# Fitting a helical binder to arginyl-tRNA-protein transferase

How do you cover an oily patch of protein while satisfying the charges around its edge? That is the problem posed by this site on a Pseudomonadota arginyl-tRNA-protein transferase, where methionines and aromatic rings lie among acidic side chains, basic ones and exposed backbone. Every structure and binding change we discuss is a computational prediction, not an observation.

Our target: MRILTDEFRPGKSFRRILNRNEDLVSFERNAEPTSEQYSLFRSYIDDRHLTGGMSEMSVLDYAMMVEDSQVETRVIEYRRRVPGAVGAEAETGELIAVALSDVMSDGLSMVYSFFEPDAAERSLGTYMILDHIERALNMGLPYLYLGYWVEGSPKMNYKIRFQPQEHLMPKGWERYRG

Our starting binder, 72 residues long: QERERERREAAAAYERYAPRAEELAKELEELAEKLKKNPNDEKLKEEYALAFIVYYLIQRKLQRLAFFFATN

In silico complex, binder last:
Amino acid sequence: MRILTDEFRPGKSFRRILNRNEDLVSFERNAEPTSEQYSLFRSYIDDRHLTGGMSEMSVLDYAMMVEDSQVETRVIEYRRRVPGAVGAEAETGELIAVALSDVMSDGLSMVYSFFEPDAAERSLGTYMILDHIERALNMGLPYLYLGYWVEGSPKMNYKIRFQPQEHLMPKGWERYRG
Amino acid sequence: QERERERREAAAAYERYAPRAEELAKELEELAEKLKKNPNDEKLKEEYALAFIVYYLIQRKLQRLAFFFATN
Repeated sequence: MRILTDEFRPGKSFRRILNRNEDLVSFERNAEPTSEQYSLFRSYIDDRHLTGGMSEMSVLDYAMMVEDSQVETRVIEYRRRVPGAVGAEAETGELIAVALSDVMSDGLSMVYSFFEPDAAERSLGTYMILDHIERALNMGLPYLYLGYWVEGSPKMNYKIRFQPQEHLMPKGWERYRG
Repeated sequence: QERERERREAAAAYERYAPRAEELAKELEELAEKLKKNPNDEKLKEEYALAFIVYYLIQRKLQRLAFFFATN
């Protein structure tokens, strides 16, 4: 599925989520894994209560997932703003969420994201999508792709709230009507 | 000299990623079998989704390395 970024208009509920997270700032990092990222990833995975092999992902598994010597995947860190900080100090705030995103010729693609599970009131999954819509708009890109997430999961049905959107059908992209 | 170093680094990366991709492919097959038996199991769906994403990201790296070897 893809969201039409230049037609998207946030409603009251989405604006509330944006305001709730205005203390967060984002930083684009090299596709190089950090122990801090892995710690957050571990907390996120543990909160989902998986019981198979994926529940046992190591720091090496995380590194293989994130590292990209060809810079195809961008790592976007969301951190608490550090009041009064400038330069490198501004980038030292608490790591709250991470998005793995690709830059495409016609859009951004959110490949995967994970966030602090103890901050459920922030709606961080929704917030990162809203931030990526704005990011795509600022880059002049017409689409935000929400690819590689399993469709049909009840926990992923929140993506339908981002209208207008298109779904890929056998004949091509079609406007989703519900 | 630089070209030879790049080739050695690419080969080393391939040897790190390929065994893990193989393991994930097998895990995805096992999860698919379990989902056929329990298609509404939300924890299995979530595990499949994560395994697929990790597999996809690693496979994308392997595909770029294969292209590098074919052109160098």

The binder's second helix lies across the patch, with the first alongside. Each step modifies the best design so far and is judged against it. Swapped residues always belong to the binder, and the residues they touch belong to the target.

## The second helix and its surroundings

We begin with Ala49→Phe and Ile53→Val. Ala49 grazes Val150, while Ile53 rests on Tyr112 and Tyr148. When both are applied, contact with the target should weaken sharply. No reliable pose emerges. The ring may crowd this spot, but we cannot separate the swaps.

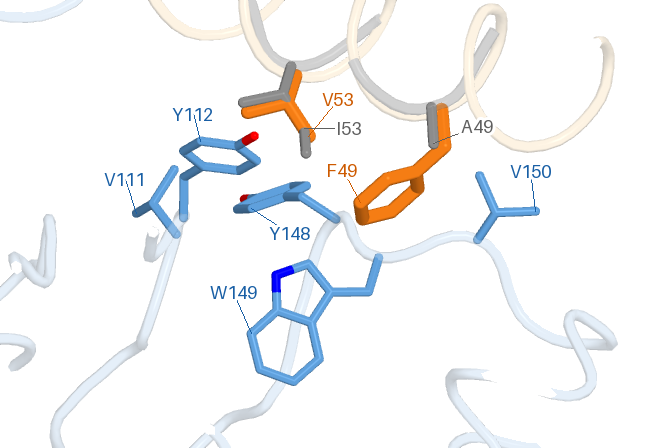
Ala49→Phe and Ile53→Val, overlaid on the earlier pose near Tyr112, Tyr148 and Val150, with old side chains gray, new ones orange and target residues blue. In every panel, a dashed line is a polar contact in that particular model; the text follows the consensus of the predictions, so the two can differ.

Now take Lys43→Gln and Glu47→Ser. Lys43 brushes the target's His49 and Leu50, and Glu47 hydrogen-bonds to the backbone from Gly52 to Met54. The pair produces tighter predicted binding, and we keep both. Gln43 settles against His49, while Ser47 touches Met54 and bonds to Thr51's side chain and backbone. A small, neutral hydroxyl may suit this loop, though either swap could be responsible.

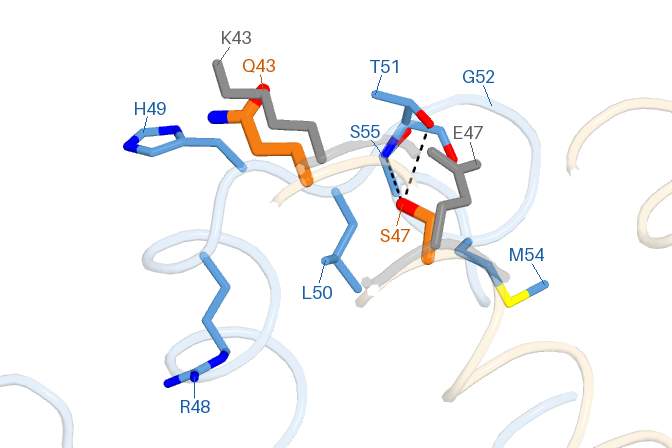
Glu47→Ser and Lys43→Gln beside the target's His49, Thr51 and Met54.

Lys45 leans on Val150, and we try Lys45→Ile. The prediction: binding holds steady, so we keep lysine. Isoleucine touches the same valine, suggesting that the charge matters little.

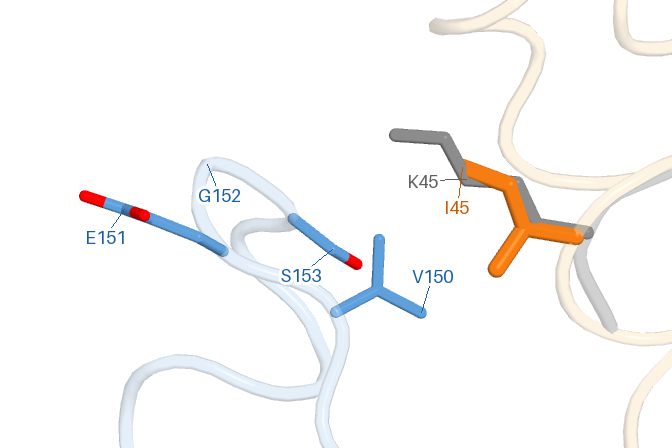
Lys45→Ile near the target's Val150.

Next come Ala49→Val and Leu50→Arg. Ala49 has no lasting partner, whereas Leu50 nestles among Met54, Met57 and Tyr112. This variant's engagement likely fades severely, and it has no dependable pose. Burying arginine's charge among oily groups is the natural suspect, although valine may contribute.

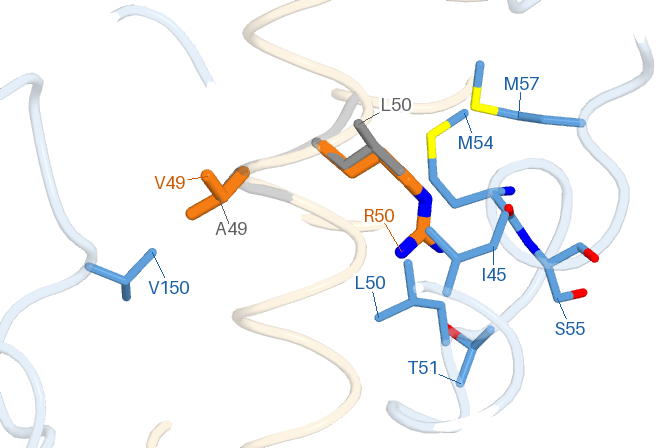
Leu50→Arg and Ala49→Val, overlaid on the earlier pose near the target's Ile45, Met54, Met57 and Val150.

Val54 sits against Met57 and Met65. With Val54→Tyr, the modelled association seems to deteriorate badly. The binder's placement becomes uncertain, so contacts cannot tell us why. Perhaps the ring cannot settle among its present neighbors.

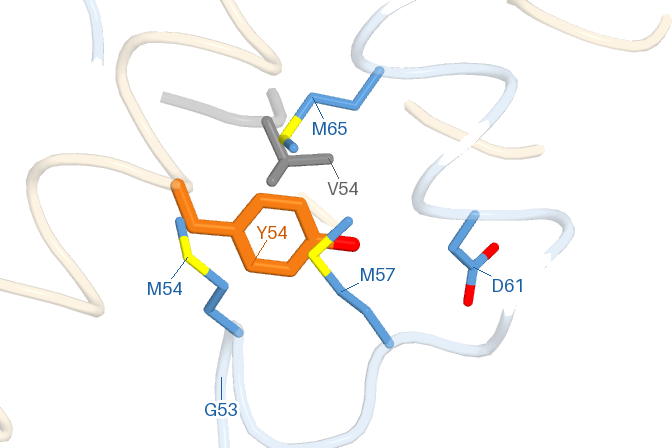
Val54→Tyr near the target's Met57, Asp61 and Met65.

Ile53 lies against Tyr112. Following Ile53→Ala, the complex shows improved predicted binding, and we adopt the swap. Alanine still reaches Tyr112, and the binder's Tyr56 gains a hydrogen bond to Asp102. Trimming the side chain probably lets the helix seat more comfortably.

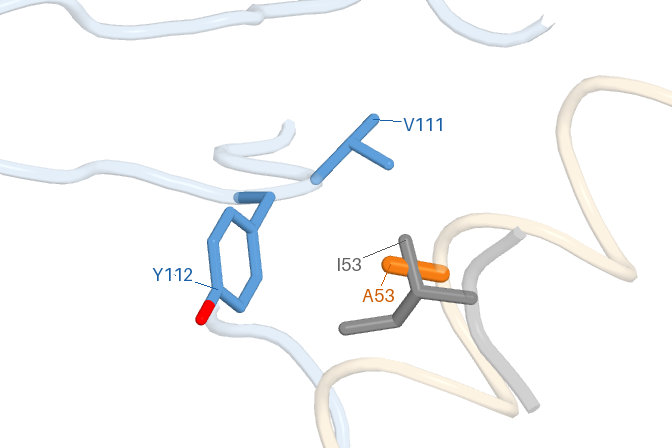
Ile53→Ala beside the target's Val111 and Tyr112.

## The polar rim and the glycine loop

Consider Phe52→Ala, Leu57→Lys and Arg60→Phe. Phe52 skims Tyr148, Leu57 covers Met65 and Val111, and Arg60 forms salt bridges with Glu72 and Asp102 and a hydrogen bond with Thr73. When these are applied, contact should weaken, so we pass. Lys57 takes over the bonds to Asp102 and Thr73, but Phe60 only grazes Asp68, and the binder's Tyr56 loses its hydrogen bond. Moving the positive charge into a greasier position may be a poor trade.

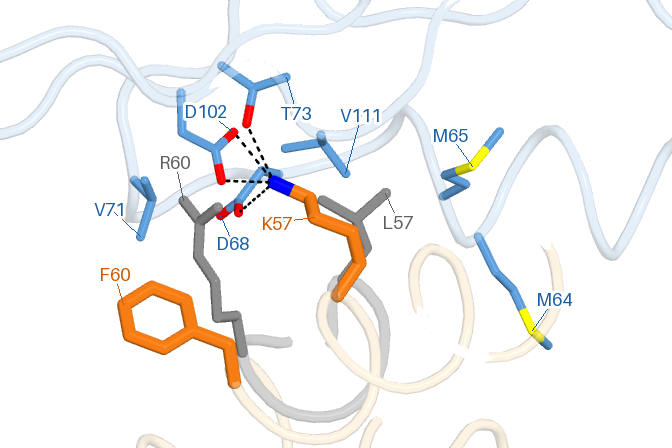
Leu57→Lys and Arg60→Phe near the target's Met65, Asp68, Thr73 and Asp102.

We turn to Glu27→Asp, Leu31→Met and Glu46→Val. Glu27 bonds to Gly53's backbone, Leu31 hardly reaches Thr51, and Glu46 pairs with Arg48 and Lys155. Together they produce far looser predicted binding, without a trustworthy pose. Removing the acid that faces those positive charges is a plausible cause, but it is not isolated.

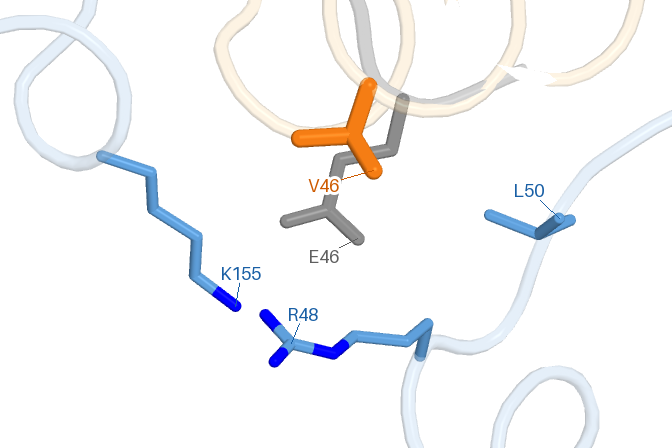
Glu46→Val, overlaid on the earlier pose near the target's Arg48, Leu50 and Lys155.

What about Glu27→Ser with Ala51→Tyr? Glu27 holds that same backbone, and Ala51 touches Met54. The forecast: binding holds steady, and neither swap stays. Tyr51 spreads over Thr51, Met54 and Met57 and bonds to Ser55's backbone. However, Ser27 makes only glancing contact and the binder's Ser47 loses its bonds to Thr51, so gains and losses may cancel.

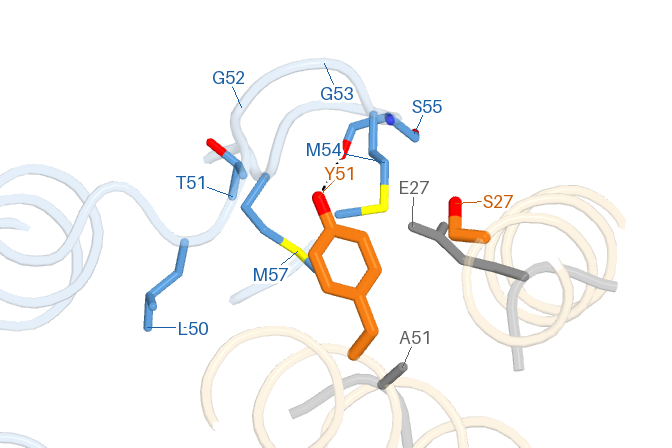
Ala51→Tyr and Glu27→Ser along the target's Thr51 to Met57.

Now we combine Lys45→Ile, Glu46→Asp and Ala49→Met. Lys45 touches Val150 and Ser153, Glu46 pairs with Arg48 and Lys155, and Ala49 just reaches Tyr112. This variant's engagement likely intensifies, and all three go forward. Ile45 and Met49 both meet Tyr148, while Asp46 keeps the Lys155 bridge and touches the target's Leu50. Since Ile45 alone made little difference earlier, the shorter acid or the flexible methionine may matter more.

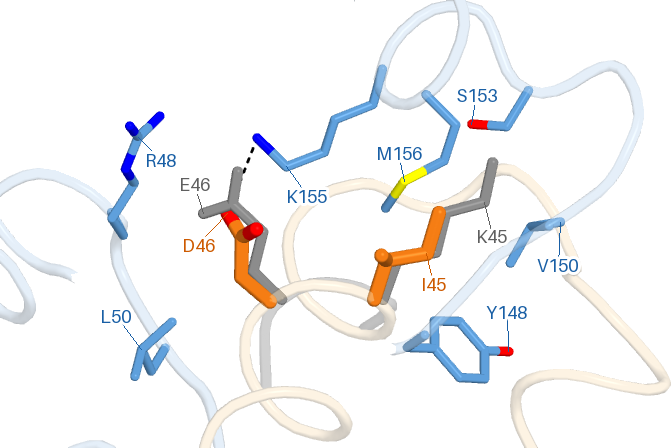
Glu46→Asp and Lys45→Ile near the target's Arg48, Tyr148 and Lys155.

Our next swaps are Gln43→Arg, Leu50→Tyr and Ala51→Phe. Gln43 touches His49, Ala51 touches Met54, and Leu50 fills a pocket including Phe41, Met54, Met65 and Tyr112. With these, the modelled association seems to deteriorate, and we set them aside. Arg43 bonds to His49's backbone and Tyr50 to Asp61, yet Tyr50 leaves both methionines and Phe51 only skims Thr51. The new bonds apparently do not repay the lost packing.

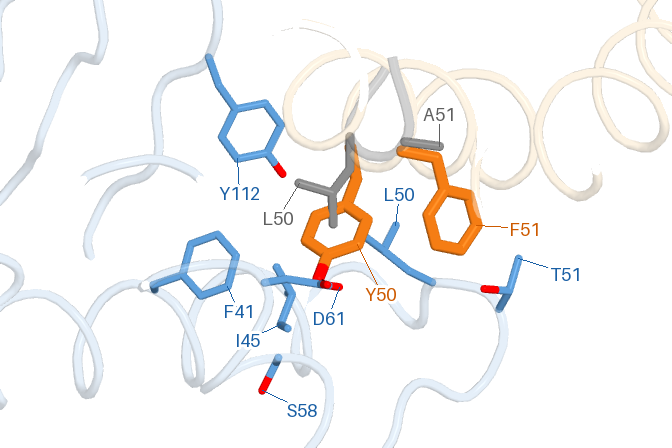
Leu50→Tyr and Ala51→Phe near the target's Phe41, Thr51, Asp61 and Tyr112.

Here is Glu27→Asp by itself, shortening the side chain that bonds to Gly53's backbone. Following it, the complex shows essentially unchanged predicted binding, and glutamate stays. Asp27 rests on Met54 instead. That hydrogen bond looks dispensable, which points to the other swaps in the earlier trio containing Asp27.

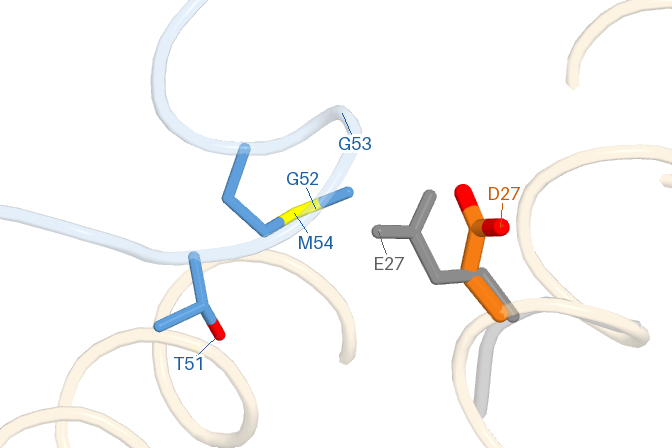
Glu27→Asp beside the target's Gly53 and Met54.

## The methionine-rich helix and the edges

Take Tyr17→Val, Ala51→His and Tyr56→Arg. Tyr17 covers Met64 and bonds to Glu67 and Asp68, Ala51 touches Met54, and Tyr56 bonds to Asp102 while lying on Val111. When these are applied, contact should weaken greatly. His51 finds the backbone of Gly53 and Met54, but Val17 has no stable partner and Arg56 turns to Ser109. Losing both tyrosines, each offering a ring and a hydroxyl, probably outweighs the gains.

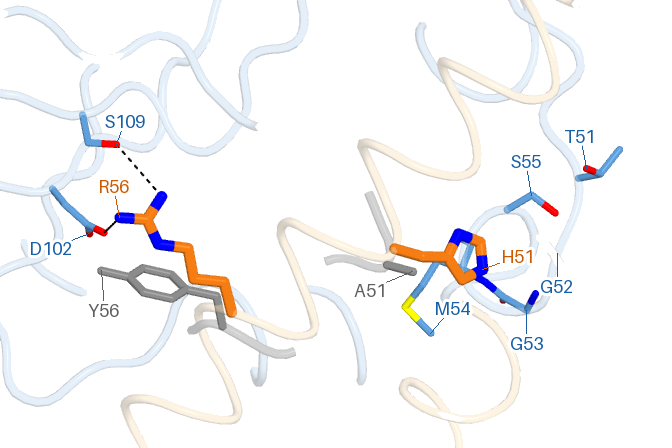
Ala51→His and Tyr56→Arg near the target's Gly53, Met54, Asp102 and Ser109.

Then we try Arg16→Leu, Asp46→Ile and Arg60→Tyr. The original residues form salt bridges: Arg16 with Glu67, Asp46 with Lys155, and Arg60 with Glu72 and Asp102. The set produces much looser predicted binding and no credible pose. Stripping these charges together plausibly leaves the rim unsatisfied.

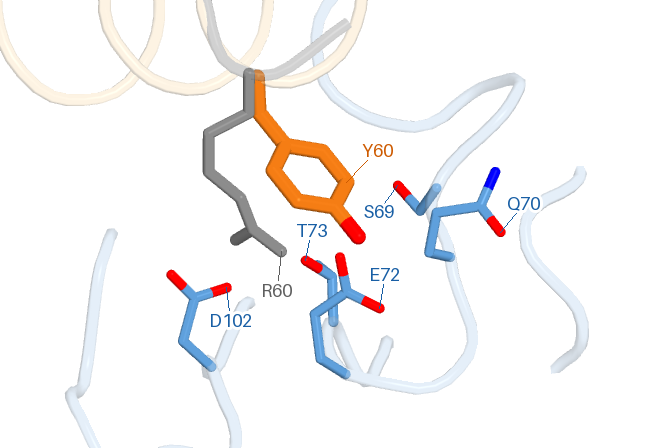
Arg60→Tyr, overlaid on the earlier pose near the target's Glu72, Thr73 and Asp102.

We revisit Val54→Tyr, now with Ile58→Leu and Arg60→Lys. Val54 touches Met65, Ile58 touches Met64, and Arg60 holds Glu72, Thr73 and Asp102. The prediction: binding improves, and we keep the set. Tyr54 lies across Met57, Met64 and Met65 and hydrogen-bonds to Asp61's side chain and backbone. Leu58 stays on Met64, while Lys60 keeps the Asp102 bridge and touches Val71.

Why does a swap that fared so badly alone now belong to an improvement? Its surroundings have changed. The companion swaps, or earlier ones such as Ala53, may let the ring settle, but we cannot say which.

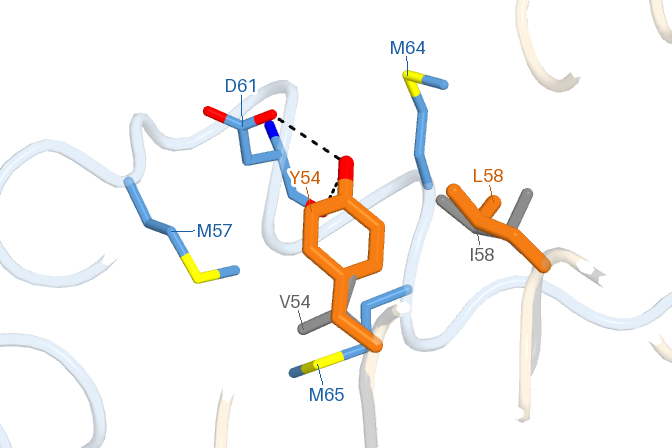
Val54→Tyr and Ile58→Leu against the target's Met57, Asp61, Met64 and Met65.

Consider Arg3→Ala, Lys36→Glu and Asn40→His. The first two positions have no persistent partners, and Asn40, in the binder's loop, brushes Gly152 and Ser153. This variant's engagement likely remains steady, so we leave it. His40 meets Pro154 while the others stay clear, and such peripheral contact seems to add little.

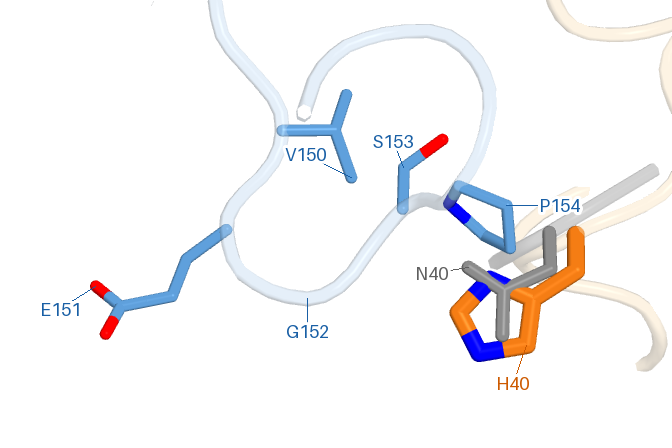
Asn40→His near the target's Gly152, Ser153 and Pro154.

## The whole interface

The best design overall is the one that introduces Tyr54, Leu58 and Lys60, retaining Gln43, Ile45, Asp46, Ser47, Met49 and Ala53. It is predicted to bind far better than the start, with a confidently modelled interface.

Its sequence: QERERERREAAAAYERYAPRAEELAKELEELAEKLKKNPNDEQLIDSYMLAFAYYYLLQKKLQRLAFFFATN

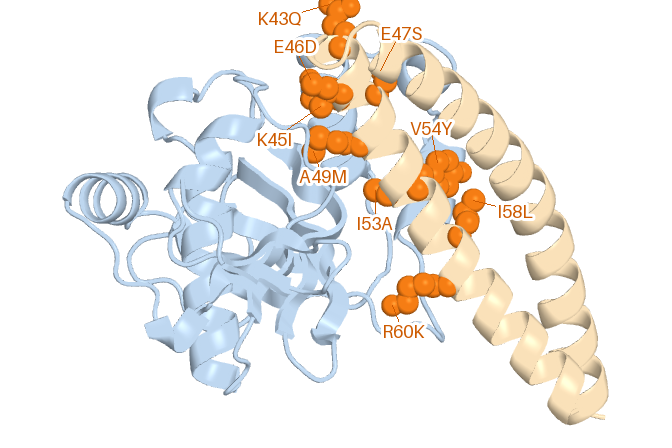
The final complex, with the target pale blue, the binder pale orange and side chains that differ from the start as orange spheres.

So what does this target want? In the binder's core, the predictions favor Leu50 in the pocket of Phe41, methionines and Tyr112, leucines at 57 and 58, and a small alanine at 53. Flexible Met49 fits, ending up against Met156. Tyr54 can join methionine packing to hydrogen bonding with Asp61, but only in a suitable setting.

Around that core, they favor an acid at binder position 46 facing Arg48 and Lys155, a positive charge at 60 facing Asp102, and serine at 47 for Thr51. They also favor retaining the binder's Arg16 and Tyr17 beside Glu67, and Tyr56 beside Asp102. Positions 27, 40 and 45 look more forgiving.

The modelled setbacks argue against charges at 50 or 57, oily or aromatic replacements at 46 or 60, and extra bulk at 50 or 51, which never comes with a gain. Most of those lessons come from combined swaps, so treat them as leanings, and judge each side chain together with its neighbors.